# Designing a minibinder for BMERB domain containing 1

The target is BMERB domain containing 1: MPEEIELEMAKIQRLREVLVRRESELRFMMDDIQLCKDIMNLKKELQNLVAIPEKEKTTTQKKREDELIQKIHKLVQKRDFLVDDAEVERLREQEEDKEMAEFLRIKLKPLDKVTQPPASKVYLSLY

The starting minibinder is: NEKKEEKIEKIKILAAVILIAILQFKEMISQAGSGSNDDRYEKIKQFMEFLKKLLEFLDKIEKQ

The predicted pose of the binder on its target:
């Protein structure tokens, strides 16, 4: 196998590694969106129960209120861990972006005559 | 030799597409962050499916 092909394949392997990490970041973002939605729904249910006068609350409603408080606390803690992990990954992503930008500049040297398309146009062509 | 040069050119084009997608990832996510949570979720999901297709295509090129 020519050395030139081996070098290009090594660069592609690095790009694959970065792409896999970016896919993982997207999964974290989707998880966070769902977690926020779940917390919001639980808070709405809790607000409805808290609005009931204490004299009129059943034992079942009081028990559910306590369950909701515990659930919300657990989900907020889970979200705090996700946010902390995302910050570490974001810092690493900045360095990877610099590396990938340098790769793109080198790969497109023969294409210097062609203006890089705007982000929206590239996004639409990828669909 | 002709097939090798064609394979190298396909790899360079694919690498350029992947790099453009990576560099525009932040911009696309920033635009998604200004919408509703359902809109953000759907746009992120679409981009993730696109990245999966790129990885599958890259695997096919490497096996040839």

All structures and binding effects described here are computed predictions, and none has been measured.

## Along the two binder helices

What happens when I8L and I11M are made together?

The pair is predicted to boost binding, and both mutations are carried forward. Early in the binder's first helix, Ile8 touches target Ile5 and Ile11 touches target Ile12. Leu8 adds target Glu4 and Glu8, while the longer Met11 adds target Glu8 and Met9. Broader coverage probably helps, though neither mutation can take the credit alone.

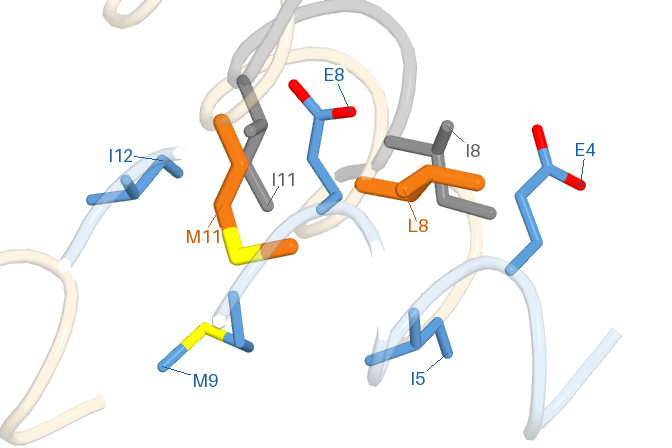
I8L and I11M, with old side chains in gray, new ones in orange, and target Glu4, Ile5, Glu8, Met9 and Ile12 in blue. Throughout, dashed lines are the polar contacts of just the one model drawn; only those that persist from model to model count as bonds in the text.

How do D38E and Y41F fare in the second helix?

This variant is predicted to bind far worse than the best design so far. Binder Phe41 still lies against target Met30 and Ile33, but Glu38 loses the salt bridge that Asp38 makes with target Lys37. Even with the charge preserved, a longer side chain may misplace it.

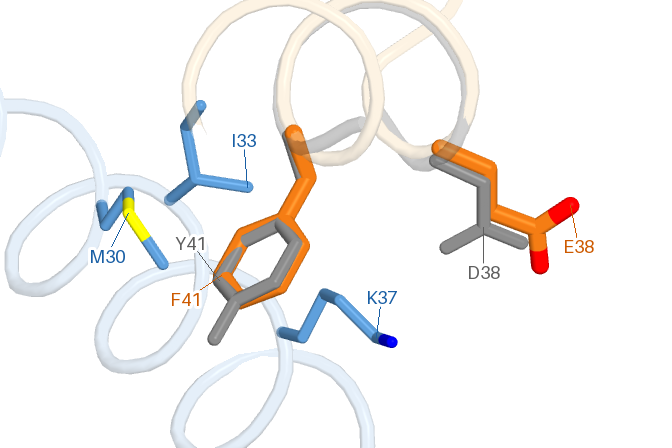
D38E and Y41F beside target Met30, Ile33 and Lys37.

What about F47M with L51K?

Together they are predicted to diminish binding. Binder position 47 keeps its contact with target Leu26. Binder Lys51 leaves target Arg22 and Leu26 for Leu19, Val20 and a salt bridge with Glu23. The new charge pair may not repay the cost of placing lysine among nonpolar side chains.

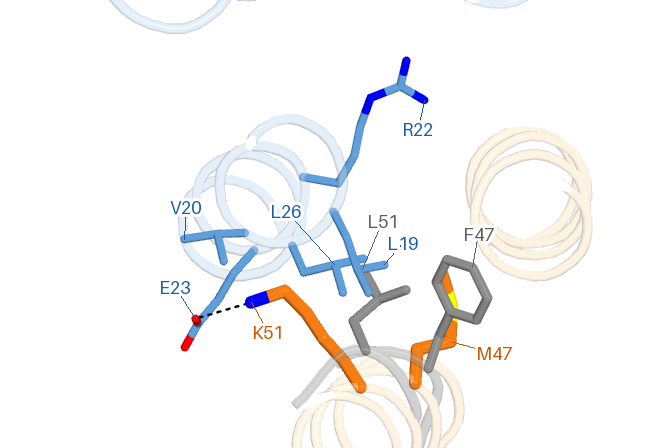
F47M and L51K with target Leu19, Val20, Arg22, Glu23 and Leu26.

What does L54K do alone?

It is predicted to be harmful. Binder Leu54 only grazes target Leu19, yet with Lys54, which finds no stable partner, the binder shifts on the target. The leucine may support the helix arrangement more than its light contact suggests.

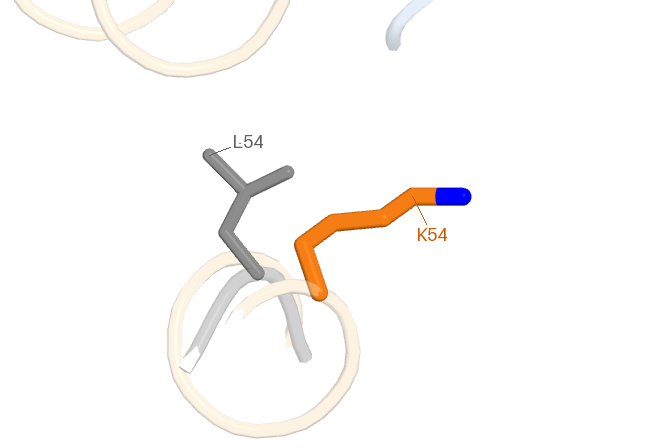
L54K, with the old binder superimposed on the new pose.

How does the first helix respond to I22Q?

The mutation is predicted to be harmless, leaving binding about the same, and is not kept. Binder Ile22 touches target Val18, Leu19 and Met100 and has a backbone hydrogen bond with Arg22. Gln22 retains target Met100 and hydrogen-bonds to Arg22 and Asp97, so polar bonds appear to offset the lost nonpolar contact.

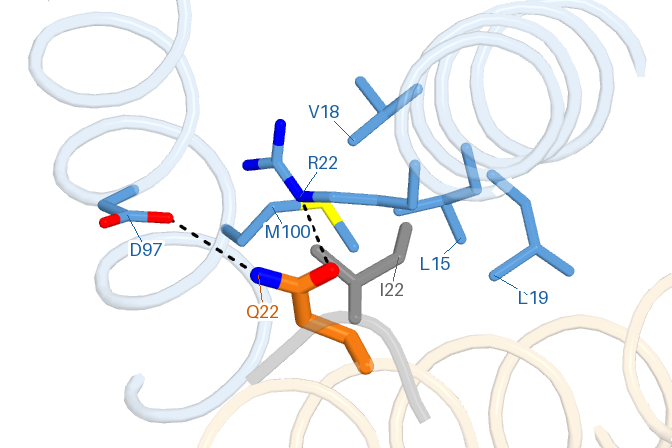
I22Q among target Val18, Leu19, Arg22, Asp97 and Met100.

What comes of combining L8M and A15M?

Predicted binding diminishes sharply. Binder Met8 meets the same target residues as Leu8. Binder Ala15 only brushes the target, whereas Met15 presses against target Lys11, Ile12 and Lys107, and binder Leu19 loses target Met100. The added bulk may crowd the interface, although it is not tested alone.

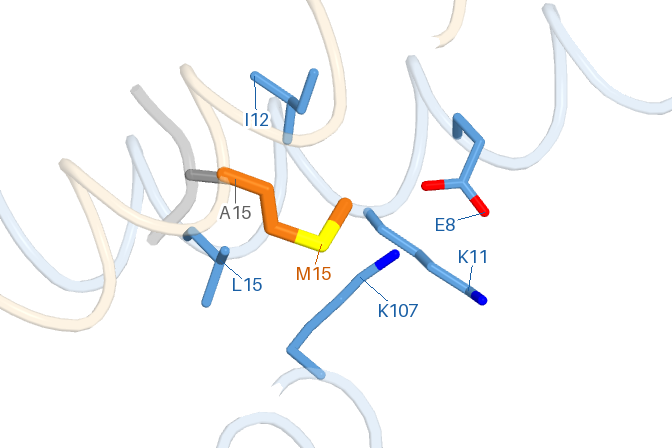
A15M near target Glu8, Lys11, Ile12, Leu15 and Lys107.

And F25E together with K26R?

This pair is predicted to be very harmful. Binder Glu25 forms a salt bridge with target Arg22, and Arg26 pairs with target Glu93 as well as Asp97. However, the Phe25 ring, which rests against target Arg22, Glu25, Leu26 and Glu93, is gone. Extra salt bridges may be a poor substitute for that broad surface.

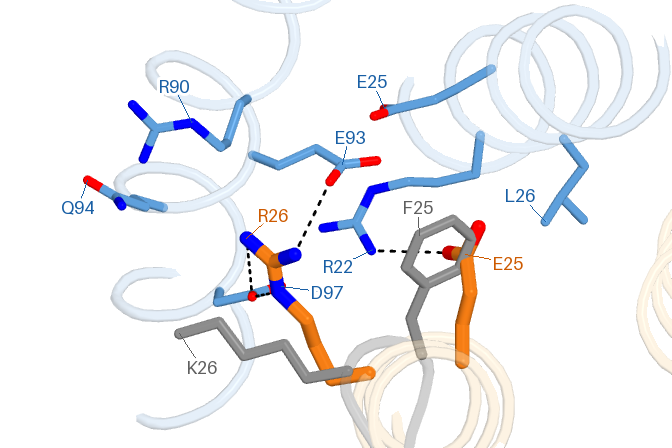
F25E and K26R with target Arg22, Glu25, Leu26, Glu93 and Asp97.

## Around target Arg22 and Glu23

What is the effect of K45I and K52R?

The variant is predicted to bind much worse. Binder position 45 touches target Met30 either way. Binder Arg52 turns a simple contact with target Glu23 into a salt bridge, but also sits near target Arg27. Repulsion may contribute, though the contacts do not clearly explain so large a loss.

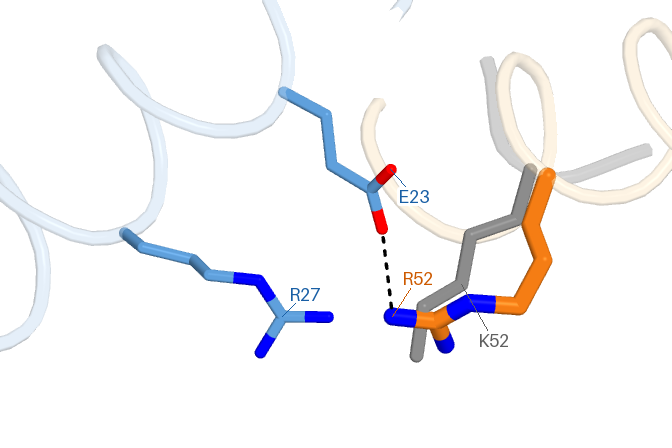
K52R beside target Glu23 and Arg27.

What does L51F change?

It is predicted to be helpful and joins the best design so far. Binder Phe51 keeps the leucine's contacts with target Arg22 and Leu26 and also reaches target Leu19. The larger ring probably fills this mostly nonpolar space more completely, which also fits the poorer prediction for the variant with lysine here.

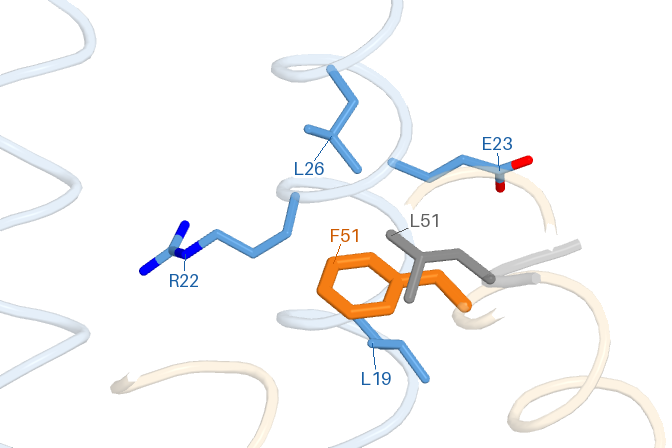
L51F against target Leu19, Arg22, Glu23 and Leu26.

## The target's Met100 patch and outlying contacts

How do L23K and F25Y work out?

They are predicted to diminish binding greatly. Binder Leu23 lies against target Asp97, Met100 and Ala101, while Lys23 makes no lasting contact. Binder Tyr25 keeps the ring's contacts with target Arg22 and Leu26 and adds a hydrogen bond to target Glu25, making the lysine the likelier cause.

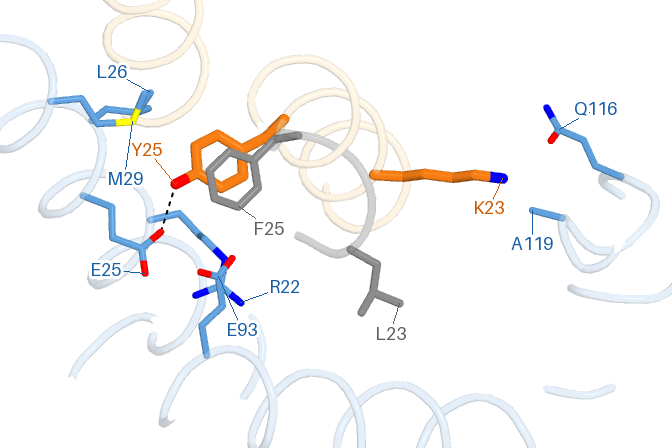
L23K and F25Y with target Arg22, Glu25, Leu26, Glu93 and Ala119.

What if L23Q is paired with E62Y?

The result is predicted to bind far worse, and no reliable arrangement of the complex emerges. The mutations replace binder Leu23, next to target Met100, and binder Glu62, which pairs with target Arg16. Either loss could matter, but the new contacts cannot be judged.

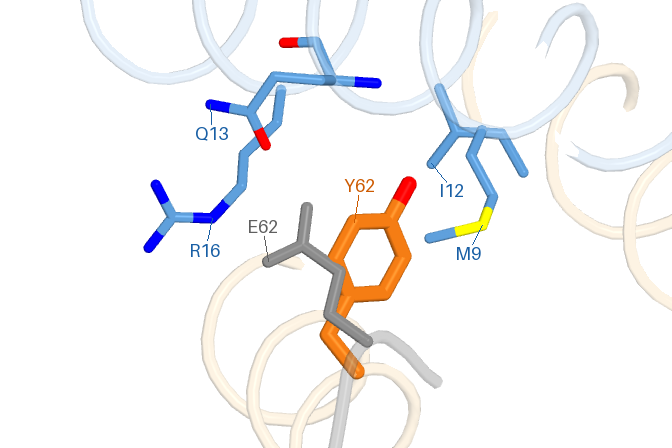
E62Y with target Met9, Ile12, Gln13 and Arg16.

How does L19E fare by itself?

It is predicted to be severely harmful. Binder Leu19 nestles among target Leu15, Met100, Phe103 and Leu104. Glu19 keeps only Leu15 from that group and forms a salt bridge with target Lys11, while binder Ile22 and Leu23 also lose target Met100. A charge seems to disrupt the whole hydrophobic cluster.

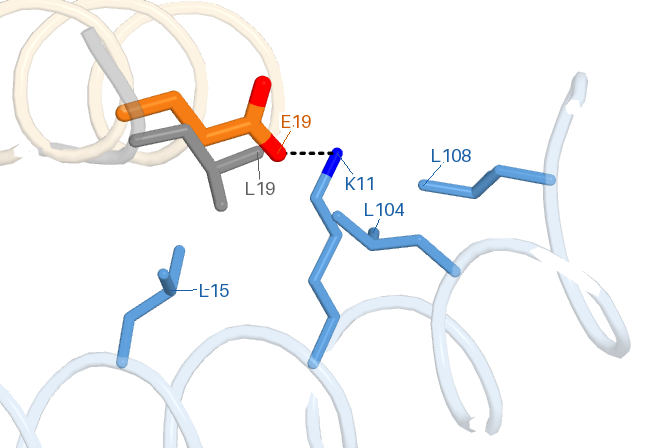
L19E near target Lys11, Leu15, Leu104 and Leu108, with the old binder superimposed on the new pose.

What follows from L23F and D38T?

Much worse binding is predicted. Binder Phe23 keeps target Met100 and Ala101 and trades Asp97 for Leu104, while Thr38 gives up the salt bridge with target Lys37. Both replacements of binder Asp38 lose that bridge, which suggests a role for aspartate, but each comes with another mutation.

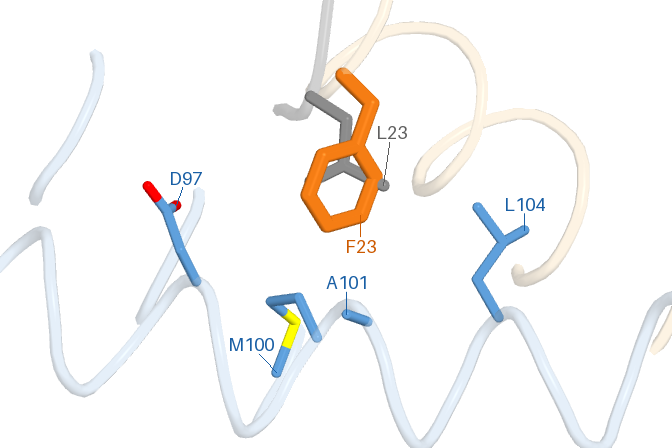
L23F against target Asp97, Met100, Ala101 and Leu104.

## The second helix and its neighbors

What do M48R and L58I bring?

They are predicted to boost binding, and both are kept. Binder Arg48 retains target Leu26 and Arg27, gives up Met30 and gains a salt bridge with Glu23, which may outweigh the nearby positive charge of Arg27. Binder Ile58 touches target Ile12 and Arg16 as leucine does, and binder Glu62 gains a hydrogen bond to target Gln13. Either mutation could contribute.

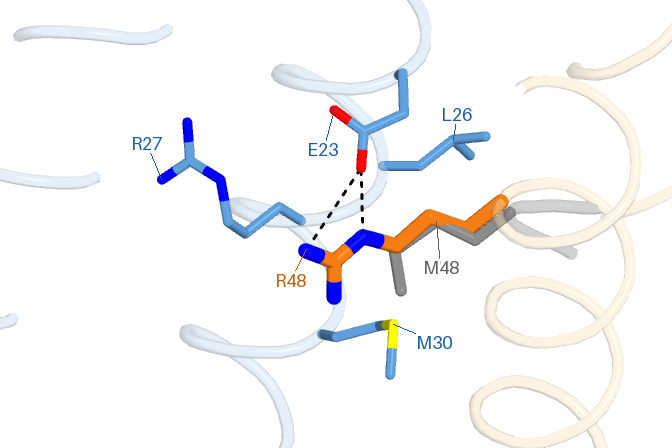
M48R with target Glu23, Leu26, Arg27 and Met30.

What happens with the charge reversal E62R?

This variant is predicted to bind worse than the best design so far. Near the binder's end, Glu62 forms a salt bridge with target Arg16 and a hydrogen bond with Gln13. Arg62 still touches target Met9 but loses both bonds and puts a positive charge beside Arg16, so an acid probably suits this spot better.

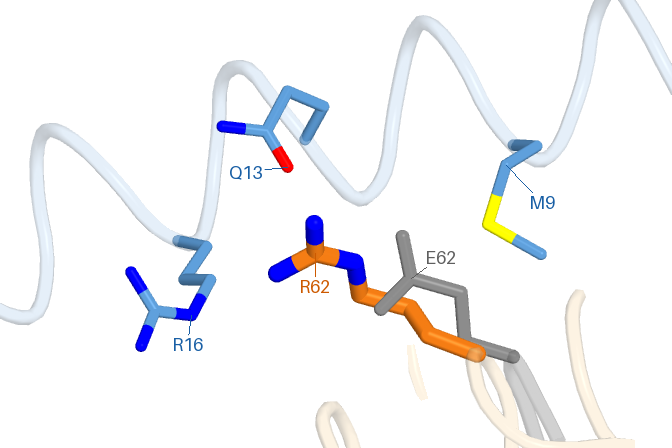
E62R beside target Met9, Gln13 and Arg16.

How about L19M with R48M?

The combination is predicted to be harmful. Binder Met19 stays in the hydrophobic cluster but loses target Lys107, and Met48 regains target Met30 at the expense of the Glu23 salt bridge. This is consistent with a benefit from binder Arg48, without isolating it.

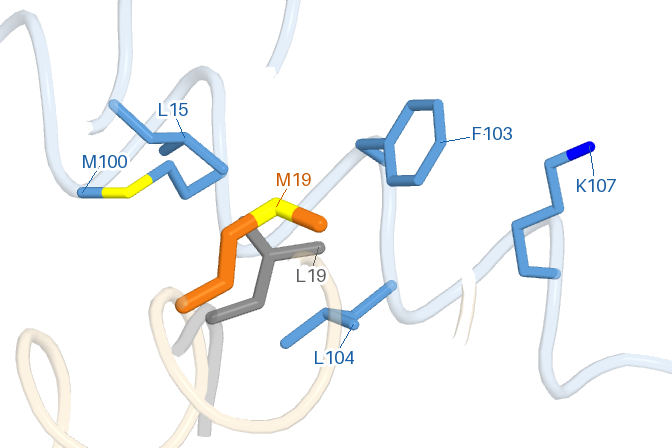
L19M among target Leu15, Met100, Phe103, Leu104 and Lys107.

Where do F25N and R40E lead?

They are predicted to diminish binding. Binder position 40 touches target Ile33 with either charge. Binder Phe25 covers target Arg22 and Leu26, but the small, polar Asn25 only skims Leu26, so the missing ring is the more plausible cause.

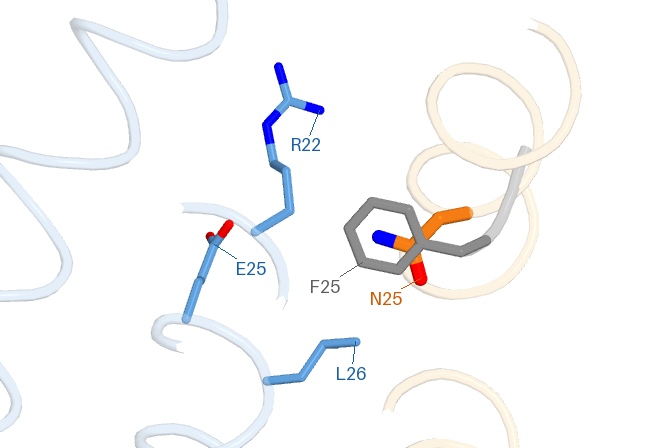
F25N near target Arg22, Glu25 and Leu26.

What does F50L do?

It is predicted to be harmful. Binder Phe50 rests against Tyr123 and Tyr127 at the end of the target chain, whereas Leu50 holds no consistent contact. Being hydrophobic seems insufficient here without the reach and flat face of a ring.

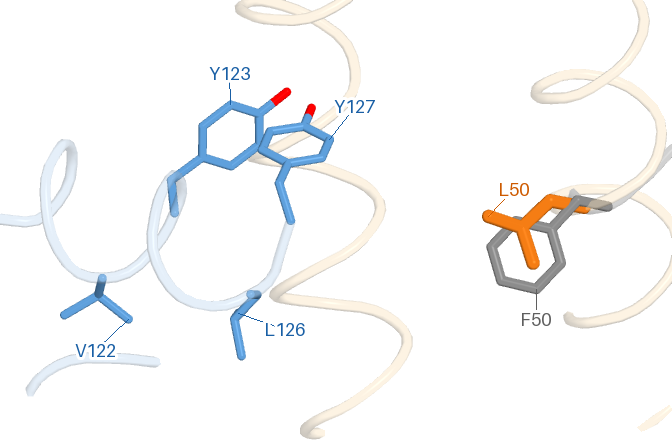
F50L with target Val122, Tyr123, Leu126 and Tyr127.

## The whole interface

The best design overall carries I8L, I11M, M48R, L51F and L58I. It is predicted to bind far better than the starting design, with a confidently modelled interface.

Its sequence is: NEKKEEKLEKMKILAAVILIAILQFKEMISQAGSGSNDDRYEKIKQFREFFKKLLEFIDKIEKQ

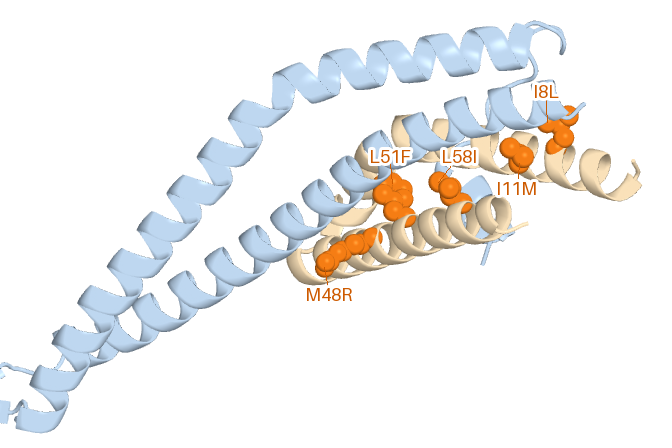
The final complex, with the target in pale blue, the binder in pale orange and the side chains that differ from the start as orange spheres.

What does this target want from a binder?

The predictions favor broad nonpolar contact along both binder helices. On the first, Leu8 and Met11 cover the target from Glu4 to Ile12, while binder Leu19 and Leu23 meet the patch around target Met100. Binder position 22 accepts isoleucine or glutamine. Aromatic rings are favored at binder position 51, against target Leu19, Arg22 and Leu26, and at position 50, against target Tyr123 and Tyr127. Paired mutations suggest the same for position 25.

Charges are favored where they supplement that packing: binder Glu62 with target Arg16 and, less certainly, binder Arg48 with target Glu23. Binder Asp38 may be worth keeping, although its bridge to target Lys37 is not among the final modelled contacts.

The predictions argue against charges at binder positions 19 and 54, a positive charge at 62 and a smaller side chain at 50. Paired mutations also caution against bulk at 15, polar residues at 23 and lysine at 51. Above all, they disfavor giving up a well-seated leucine or aromatic ring to gain a salt bridge.